Researcher: The target is Kin of IRRE-like protein 3: MFFFVDLPLVNLSVEPQPVLEGNLIKFHCSAKANPPVTLYRWAKGGSIIREVFGDTYEVIVDHSFFTEPVSCEVTNPLGSTNISRNVDVYFGPRMAAEPQSLQVDLASDAVFNCAWTGNPSLTIVWMKRGSGVVLSNENLLTLKSVRQEDAGKYVCRAVVPRVGAGEKEVSLTVNGKLCY

The starting design is a 64-residue minibinder: NEEEEEEEDEEEFEELLQIFIAMLKSAKKKKLNKKSFDKTFRLLIEMKGEEEFKRRFEELLRRQ

Here is the predicted structure of the unmutated complex.
Amino acid sequence: MFFFVDLPLVNLSVEPQPVLEGNLIKFHCSAKANPPVTLYRWAKGGSIIREVFGDTYEVIVDHSFFTEPVSCEVTNPLGSTNISRNVDVYFGPRMAAEPQSLQVDLASDAVFNCAWTGNPSLTIVWMKRGSGVVLSNENLLTLKSVRQEDAGKYVCRAVVPRVGAGEKEVSLTVNGKLCY
Amino acid sequence: NEEEEEEEDEEEFEELLQIFIAMLKSAKKKKLNKKSFDKTFRLLIEMKGEEEFKRRFEELLRRQ
């Protein structure tokens, strides 16, 4: 007769996925272990979730679950097995940092940065207010050697499919006049 | 609810399509990032499928 003992063999399931921010999600940590499991421990982004003790973790999801994995650590007398999963959370568009309006000298360069985030993947564009011209389709808008006519309001727009859209407006002020 | 979700999806598709057309028109004057442009195209296809995209794209071009 052979006695077989082993660290826990663990599976972590997450339902539903994808999930829109603000909805309930369920993690289930199933294990096969000999000797039997003695402890379940949950963490998110490295921080222990103290209020959860069993094989199930239910929570209202926010955007942070997209970047911070949830882990289940399963322990038996031989040791522990840890497993983690990210959640496919639909969210956004969300502005990580506000772009700043700029005041620059004539003939200088101006750079705007619009840091939109969202899931699923988003589209970002820059346009001057009142214009139909796309000046950039990236986070950065670079205006080289600005002229007085470049002054005005610029908008970065973001669209997150199936979730939403947003915009932010910044101003460019151009200093100086030509000397005689 | 499903009616609000369908209206939100339609508004987002229309906005993204207008942006895509604006990028196409602007490409003659401005150097735009090809990877980001291709990503926007793929998103439009993912939202409505190729046939619906083509129909809506041609309709909007005709109005402009």

Where do they meet?

Modeller: The binder's first helix lies across the target's Val125, Val134 and Val159, reaching the loop around Arg162. Its connecting loop meets the target's Val134 to Glu138, and its second helix touches Thr123 and Pro161. All structures here are computed, and every binding outcome is a prediction from a modelled interface, not a measurement. Each design is compared with the parent, the best so far.

Researcher: What do Lys30Met and Leu32Phe do in the binder's loop?

Modeller: Predicted affinity falls, so the parent stays. Met30 gains packing along the target's Val134 to Asn137, but Phe32 loses leucine's hold on Val134, Ser136 and Asn137. The ring may fit poorly there.

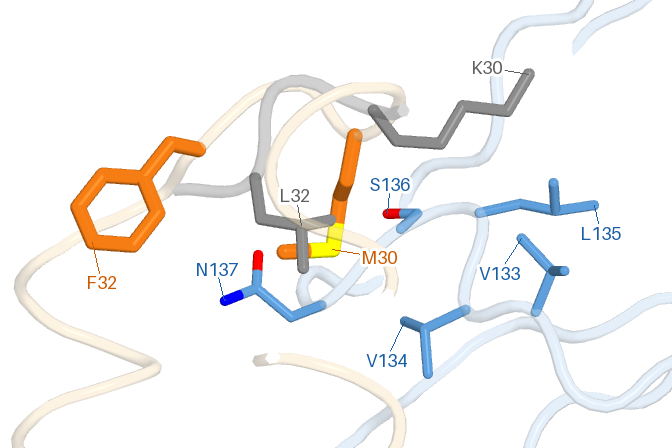
Lys30Met and Leu32Phe beside target Val133 to Asn137, with old side chains gray, new ones orange and target residues blue. Dashes in these pictures mark polar contacts in a single prediction; some don't hold up in repeat predictions, and the text doesn't count them.

Researcher: And Ala22Asn in the first helix, with Ser36Lys in the second?

Modeller: The modelled interaction gets stronger, and this becomes the parent. Asn22 rests against the target's Gly132, which alanine only grazed. Lys36 packs against Asn137, replacing serine's hydrogen bond to that backbone. Extra reach may help at either position.

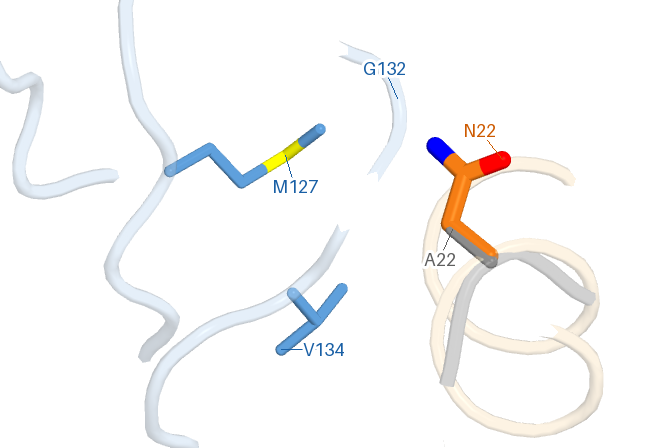
Ala22Asn with target Met127, Gly132 and Val134.

Researcher: How about Asn33Glu in the loop and Glu46Asp in the second helix?

Modeller: Predicted affinity drops sharply, and both are discarded. No reliable binding mode emerges. The parent's Asn33 hydrogen-bonds to the target's Asn137 and Glu138, while Glu46 only brushes Arg162. Glutamate may be too long at 33, and it brings like charges together.

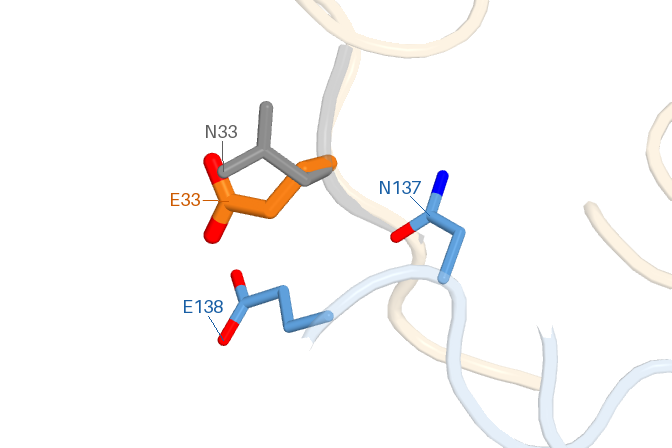
Asn33Glu with target Asn137 and Glu138.

Researcher: What about Leu16Val in the first helix, with Asn33Ile?

Modeller: The modelled interaction gets much weaker, so the parent stands. The binder cannot be placed with confidence. Valine may be too short to span the target's Thr123 and Val159 as Leu16 does, and isoleucine's side chain cannot hydrogen-bond to Glu138.

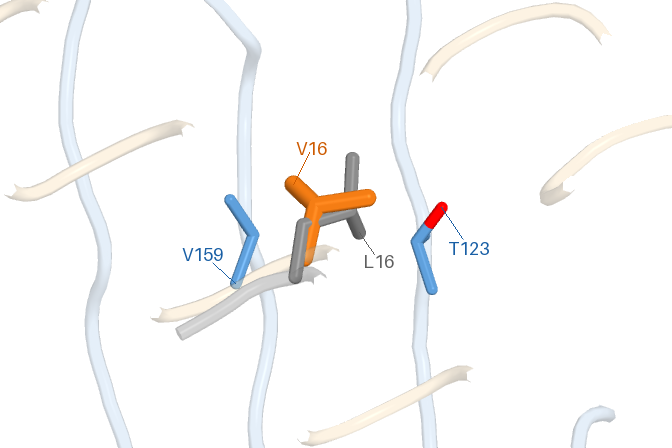
Leu16Val, overlaid on the parent's pose, with target Thr123 and Val159.

Researcher: And Glu12Val in the first helix, with Lys36Leu?

Modeller: Predicted affinity decreases steeply, and neither is kept. Glu12 hydrogen-bonds to the target backbone from Arg162 to Gly164, and Lys36 lies against Asn137. Both positions lose their polar groups, but without a dependable pose the cause is unclear.

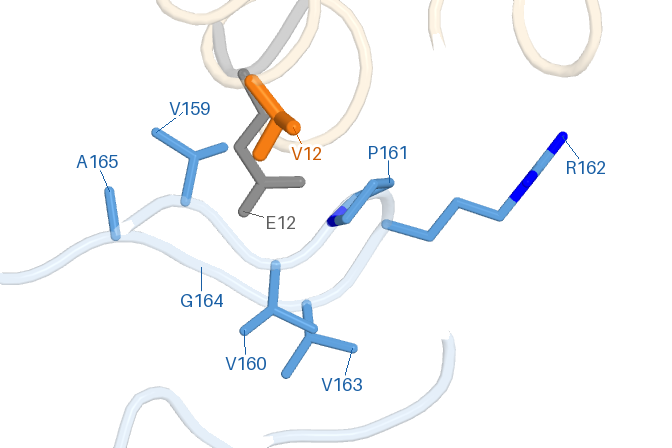
Glu12Val, overlaid on the parent's pose, with target Val159 to Ala165.

Researcher: What if the first helix takes Leu16Met and Met23Leu?

Modeller: The parent stays, because predicted affinity falls heavily. Again the placement is uncertain. The parent's Met23 touches the target's Val125, Val134 and Asn137, while Leu16 covers Thr123 and Val159. The swap preserves hydrophobicity, which suggests that shape matters in at least one spot.

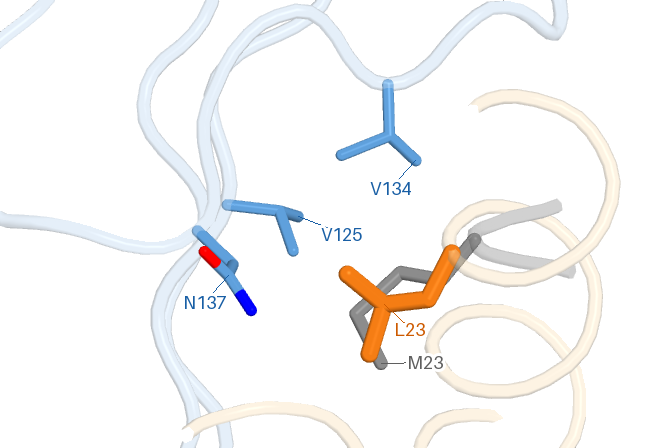
Met23Leu, overlaid on the parent's pose, with target Val125, Val134 and Asn137.

Researcher: How does Lys30Asn fare with Phe37Ile, in the second helix?

Modeller: Predicted affinity rises, and both carry forward. Asn30 gives up lysine's contact with the target's Val133, keeps Leu135 and hydrogen-bonds to the Val134 backbone. Position 37 hardly reaches Asn137 before or after, but neighbouring Lys36 gains a salt bridge to Glu138. Neither substitution can take sole credit.

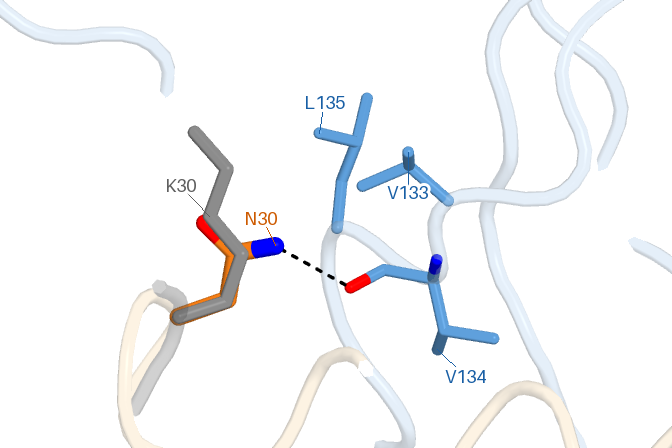
Lys30Asn with target Val133, Val134 and Leu135.

Researcher: What happens with Asp9Asn, in the first helix, and Asn33Ile?

Modeller: The modelled interaction weakens greatly, so both are dropped. Asn9 only skims the target's Arg162, where aspartate had no lasting contact. Ile33 keeps the backbone bond to Asn137 but exchanges Glu138 for Val134 and Ser136, while binder Met23 loses its packing. Isoleucine may reposition the loop at that residue's expense.

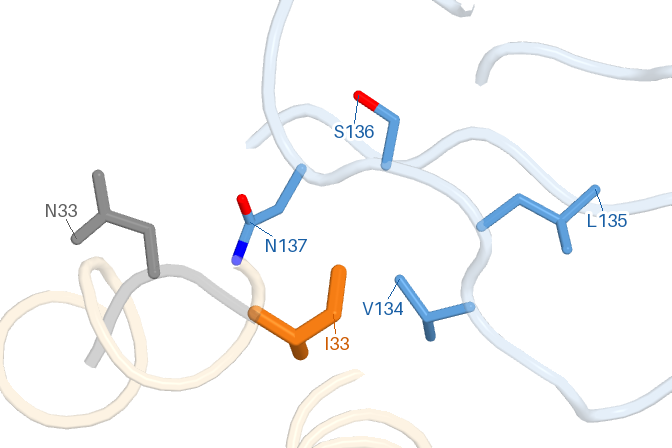
Asn33Ile, with the parent overlaid on the new pose, beside target Val134 to Asn137.

Researcher: And Leu32Phe together with Asn33Arg?

Modeller: A large decrease in predicted affinity leaves the parent in place. No convincing pose remains to show Leu32's packing or Asn33's hydrogen bonds. Arginine could in principle pair with the target's Glu138, so the loop may simply lack room for these larger residues.

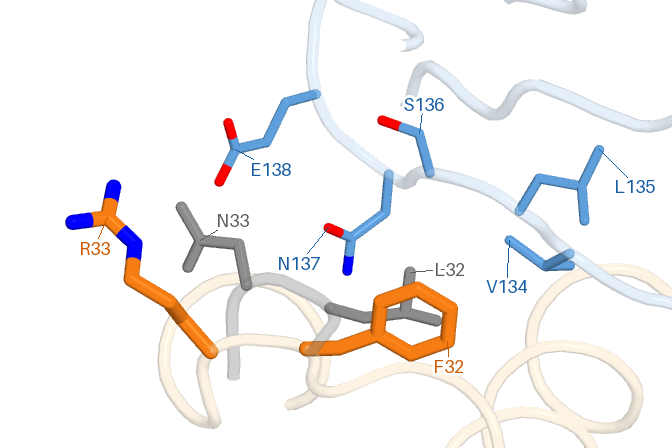
Leu32Phe and Asn33Arg with target Val134 to Glu138.

Researcher: What does Glu12Ile do alone?

Modeller: Predicted affinity increases, making this the parent. Glutamate's hydrogen bond to the target's Arg162 backbone gives way to packing along Pro161, Arg162, Val163 and Gly164. Binder Met47 also regains contact with Pro161. A well-fitting nonpolar side chain seems worth more here than that bond.

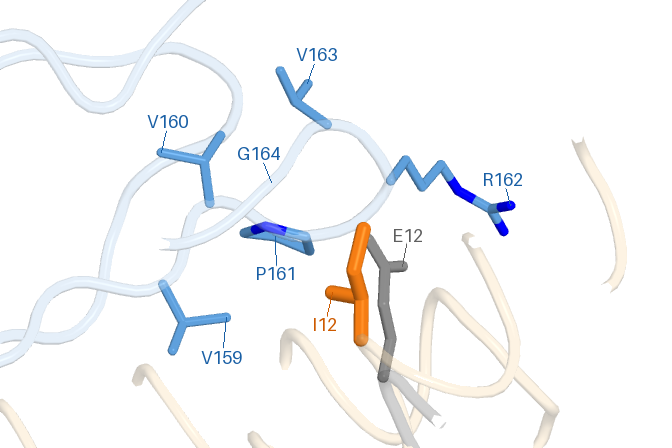
Glu12Ile with target Val159 to Gly164.

Researcher: And Asn30Tyr?

Modeller: Predicted affinity is essentially unchanged, so Asn30 stays. Tyrosine loses the bond to the target's Val134 backbone, keeps Leu135 and adds packing against Val133. The gain may offset the loss.

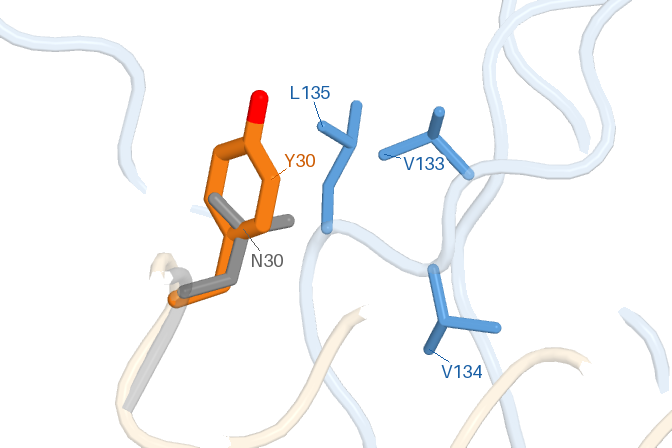
Asn30Tyr with target Val133, Val134 and Leu135.

Researcher: What about Ile12Asp?

Modeller: The modelled interaction gets weaker, and Ile12 is retained. Aspartate hydrogen-bonds to the target's Arg162 backbone but gives up the packing along that loop, and binder Leu16 loses Val159. This supports the value of nonpolar coverage here.

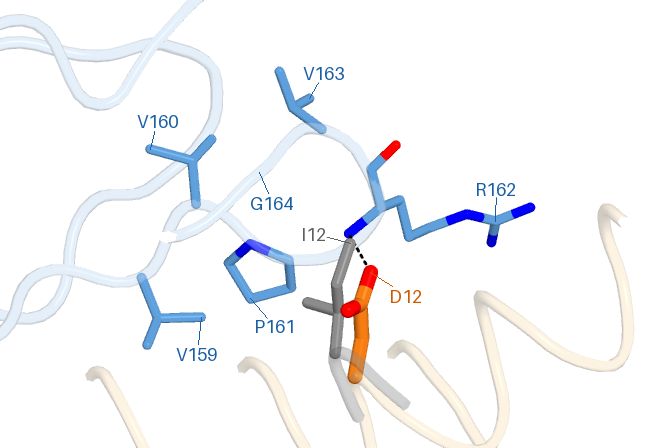
Ile12Asp with target Val159 to Gly164.

Researcher: How about Glu15Arg in the first helix and Met47Trp in the second?

Modeller: Predicted affinity holds about level, and the parent stays. Arg15 forfeits the salt bridge to the target's Arg157, keeps Val159 and reaches Ala165. Trp47 packs on Arg162 as well as Pro161, but binder Ile12 loses both, perhaps because they compete for that surface.

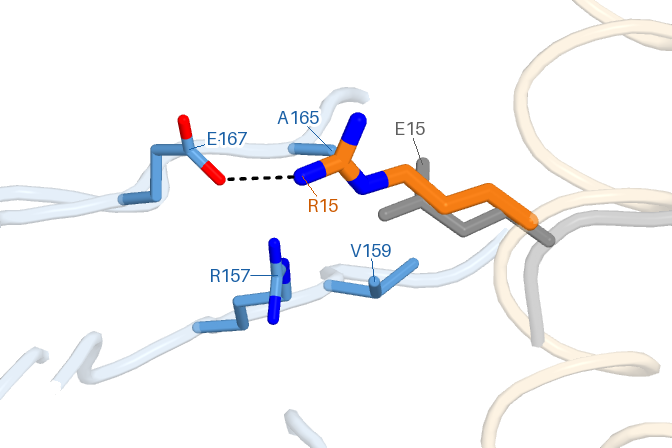
Glu15Arg with target Arg157, Val159, Ala165 and Glu167.

Researcher: And Lys36Tyr with Leu43Thr, both in the second helix?

Modeller: The modelled interaction changes little, so neither is adopted. Tyr36 still lies against the target's Asn137 and Glu138, without a salt bridge. The smaller Thr43 keeps Pro161 but loses Ser121. Neither lost contact appears essential.

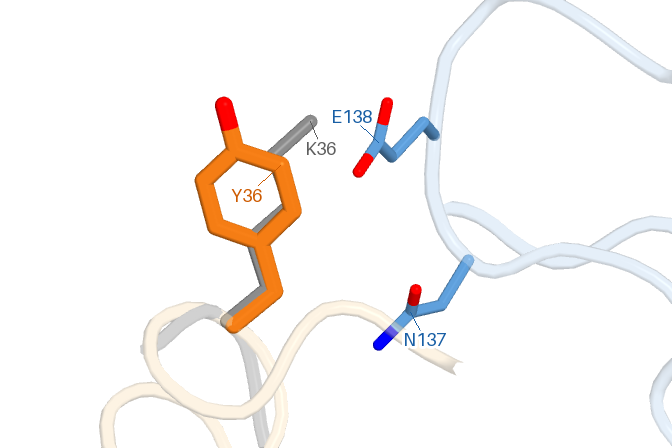
Lys36Tyr with target Asn137 and Glu138.

Researcher: What comes of Asn33Ser and Glu46Asn?

Modeller: Predicted affinity stays about the same, and so does the parent. Ser33 loses the target's Glu138 but keeps the backbone bond to Asn137, and Asn46 keeps its backbone bond to Arg162. Position 33 may need a small polar residue more than a bond to Glu138.

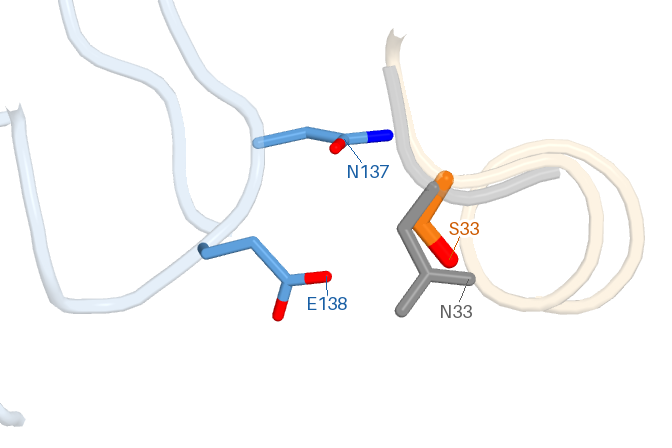
Asn33Ser with target Asn137 and Glu138.

Researcher: And Ile12Phe with Ser26Val, both in the first helix?

Modeller: Predicted affinity falls a long way, and both are set aside. Phe12 gains the target's Val159 but loses Val163, and Val26 lacks serine's hydroxyl for bonding to the Val134 backbone. Binder Leu16, Ile19 and Asn22 lose Val159, Val125 and Gly132 respectively, suggesting that one or both substitutions unseat the helix.

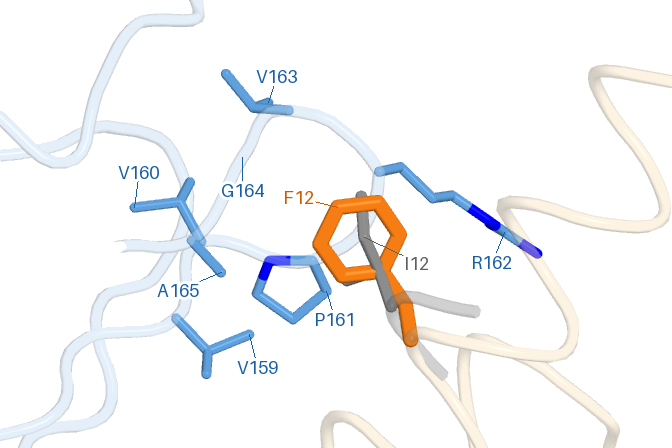
Ile12Phe with target Val159 to Ala165.

Researcher: Which design is best overall?

Modeller: The one carrying Glu12Ile, Ala22Asn, Lys30Asn, Ser36Lys and Phe37Ile. Its interface is confidently modelled, and its predicted affinity is far above the start's: NEEEEEEEDEEIFEELLQIFINMLKSAKKNKLNKKKIDKTFRLLIEMKGEEEFKRRFEELLRRQ

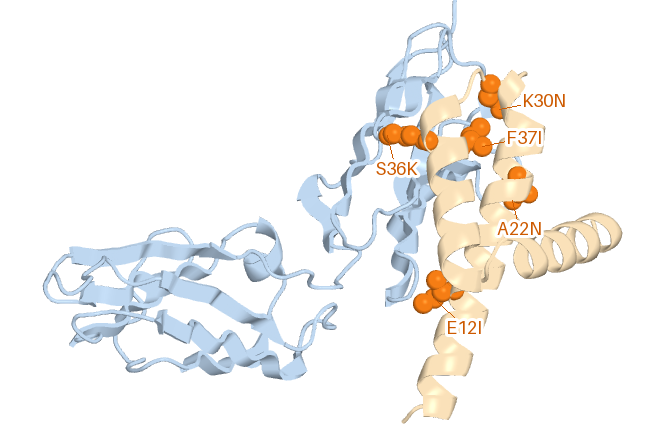
The final complex, with the target pale blue, the binder pale orange and the substituted side chains as orange spheres.

Researcher: So what does this target want from a binder?

Modeller: The predictions favor a closely fitted hydrophobic face: binder Ile12 along the target's Pro161 to Gly164, Leu16 on Thr123 and Val159, Ile19 and Met23 on Val125, and Leu32 on Val134. Around it they favor small polar residues, with Ser26 bonding to the Val134 backbone, Asn22 against Gly132, and asparagine or serine at 33 beside Asn137. Positions 30 and 36 accept tyrosine as well as their polar residues, and the salt bridges from 15 and 36 appear replaceable.

They disfavor acidic residues at 12. Phenylalanine at 32, larger or nonpolar residues at 33, reshaping 16 and 23, and Phe12 with Val26 also look best avoided, though those warnings all rest on paired substitutions.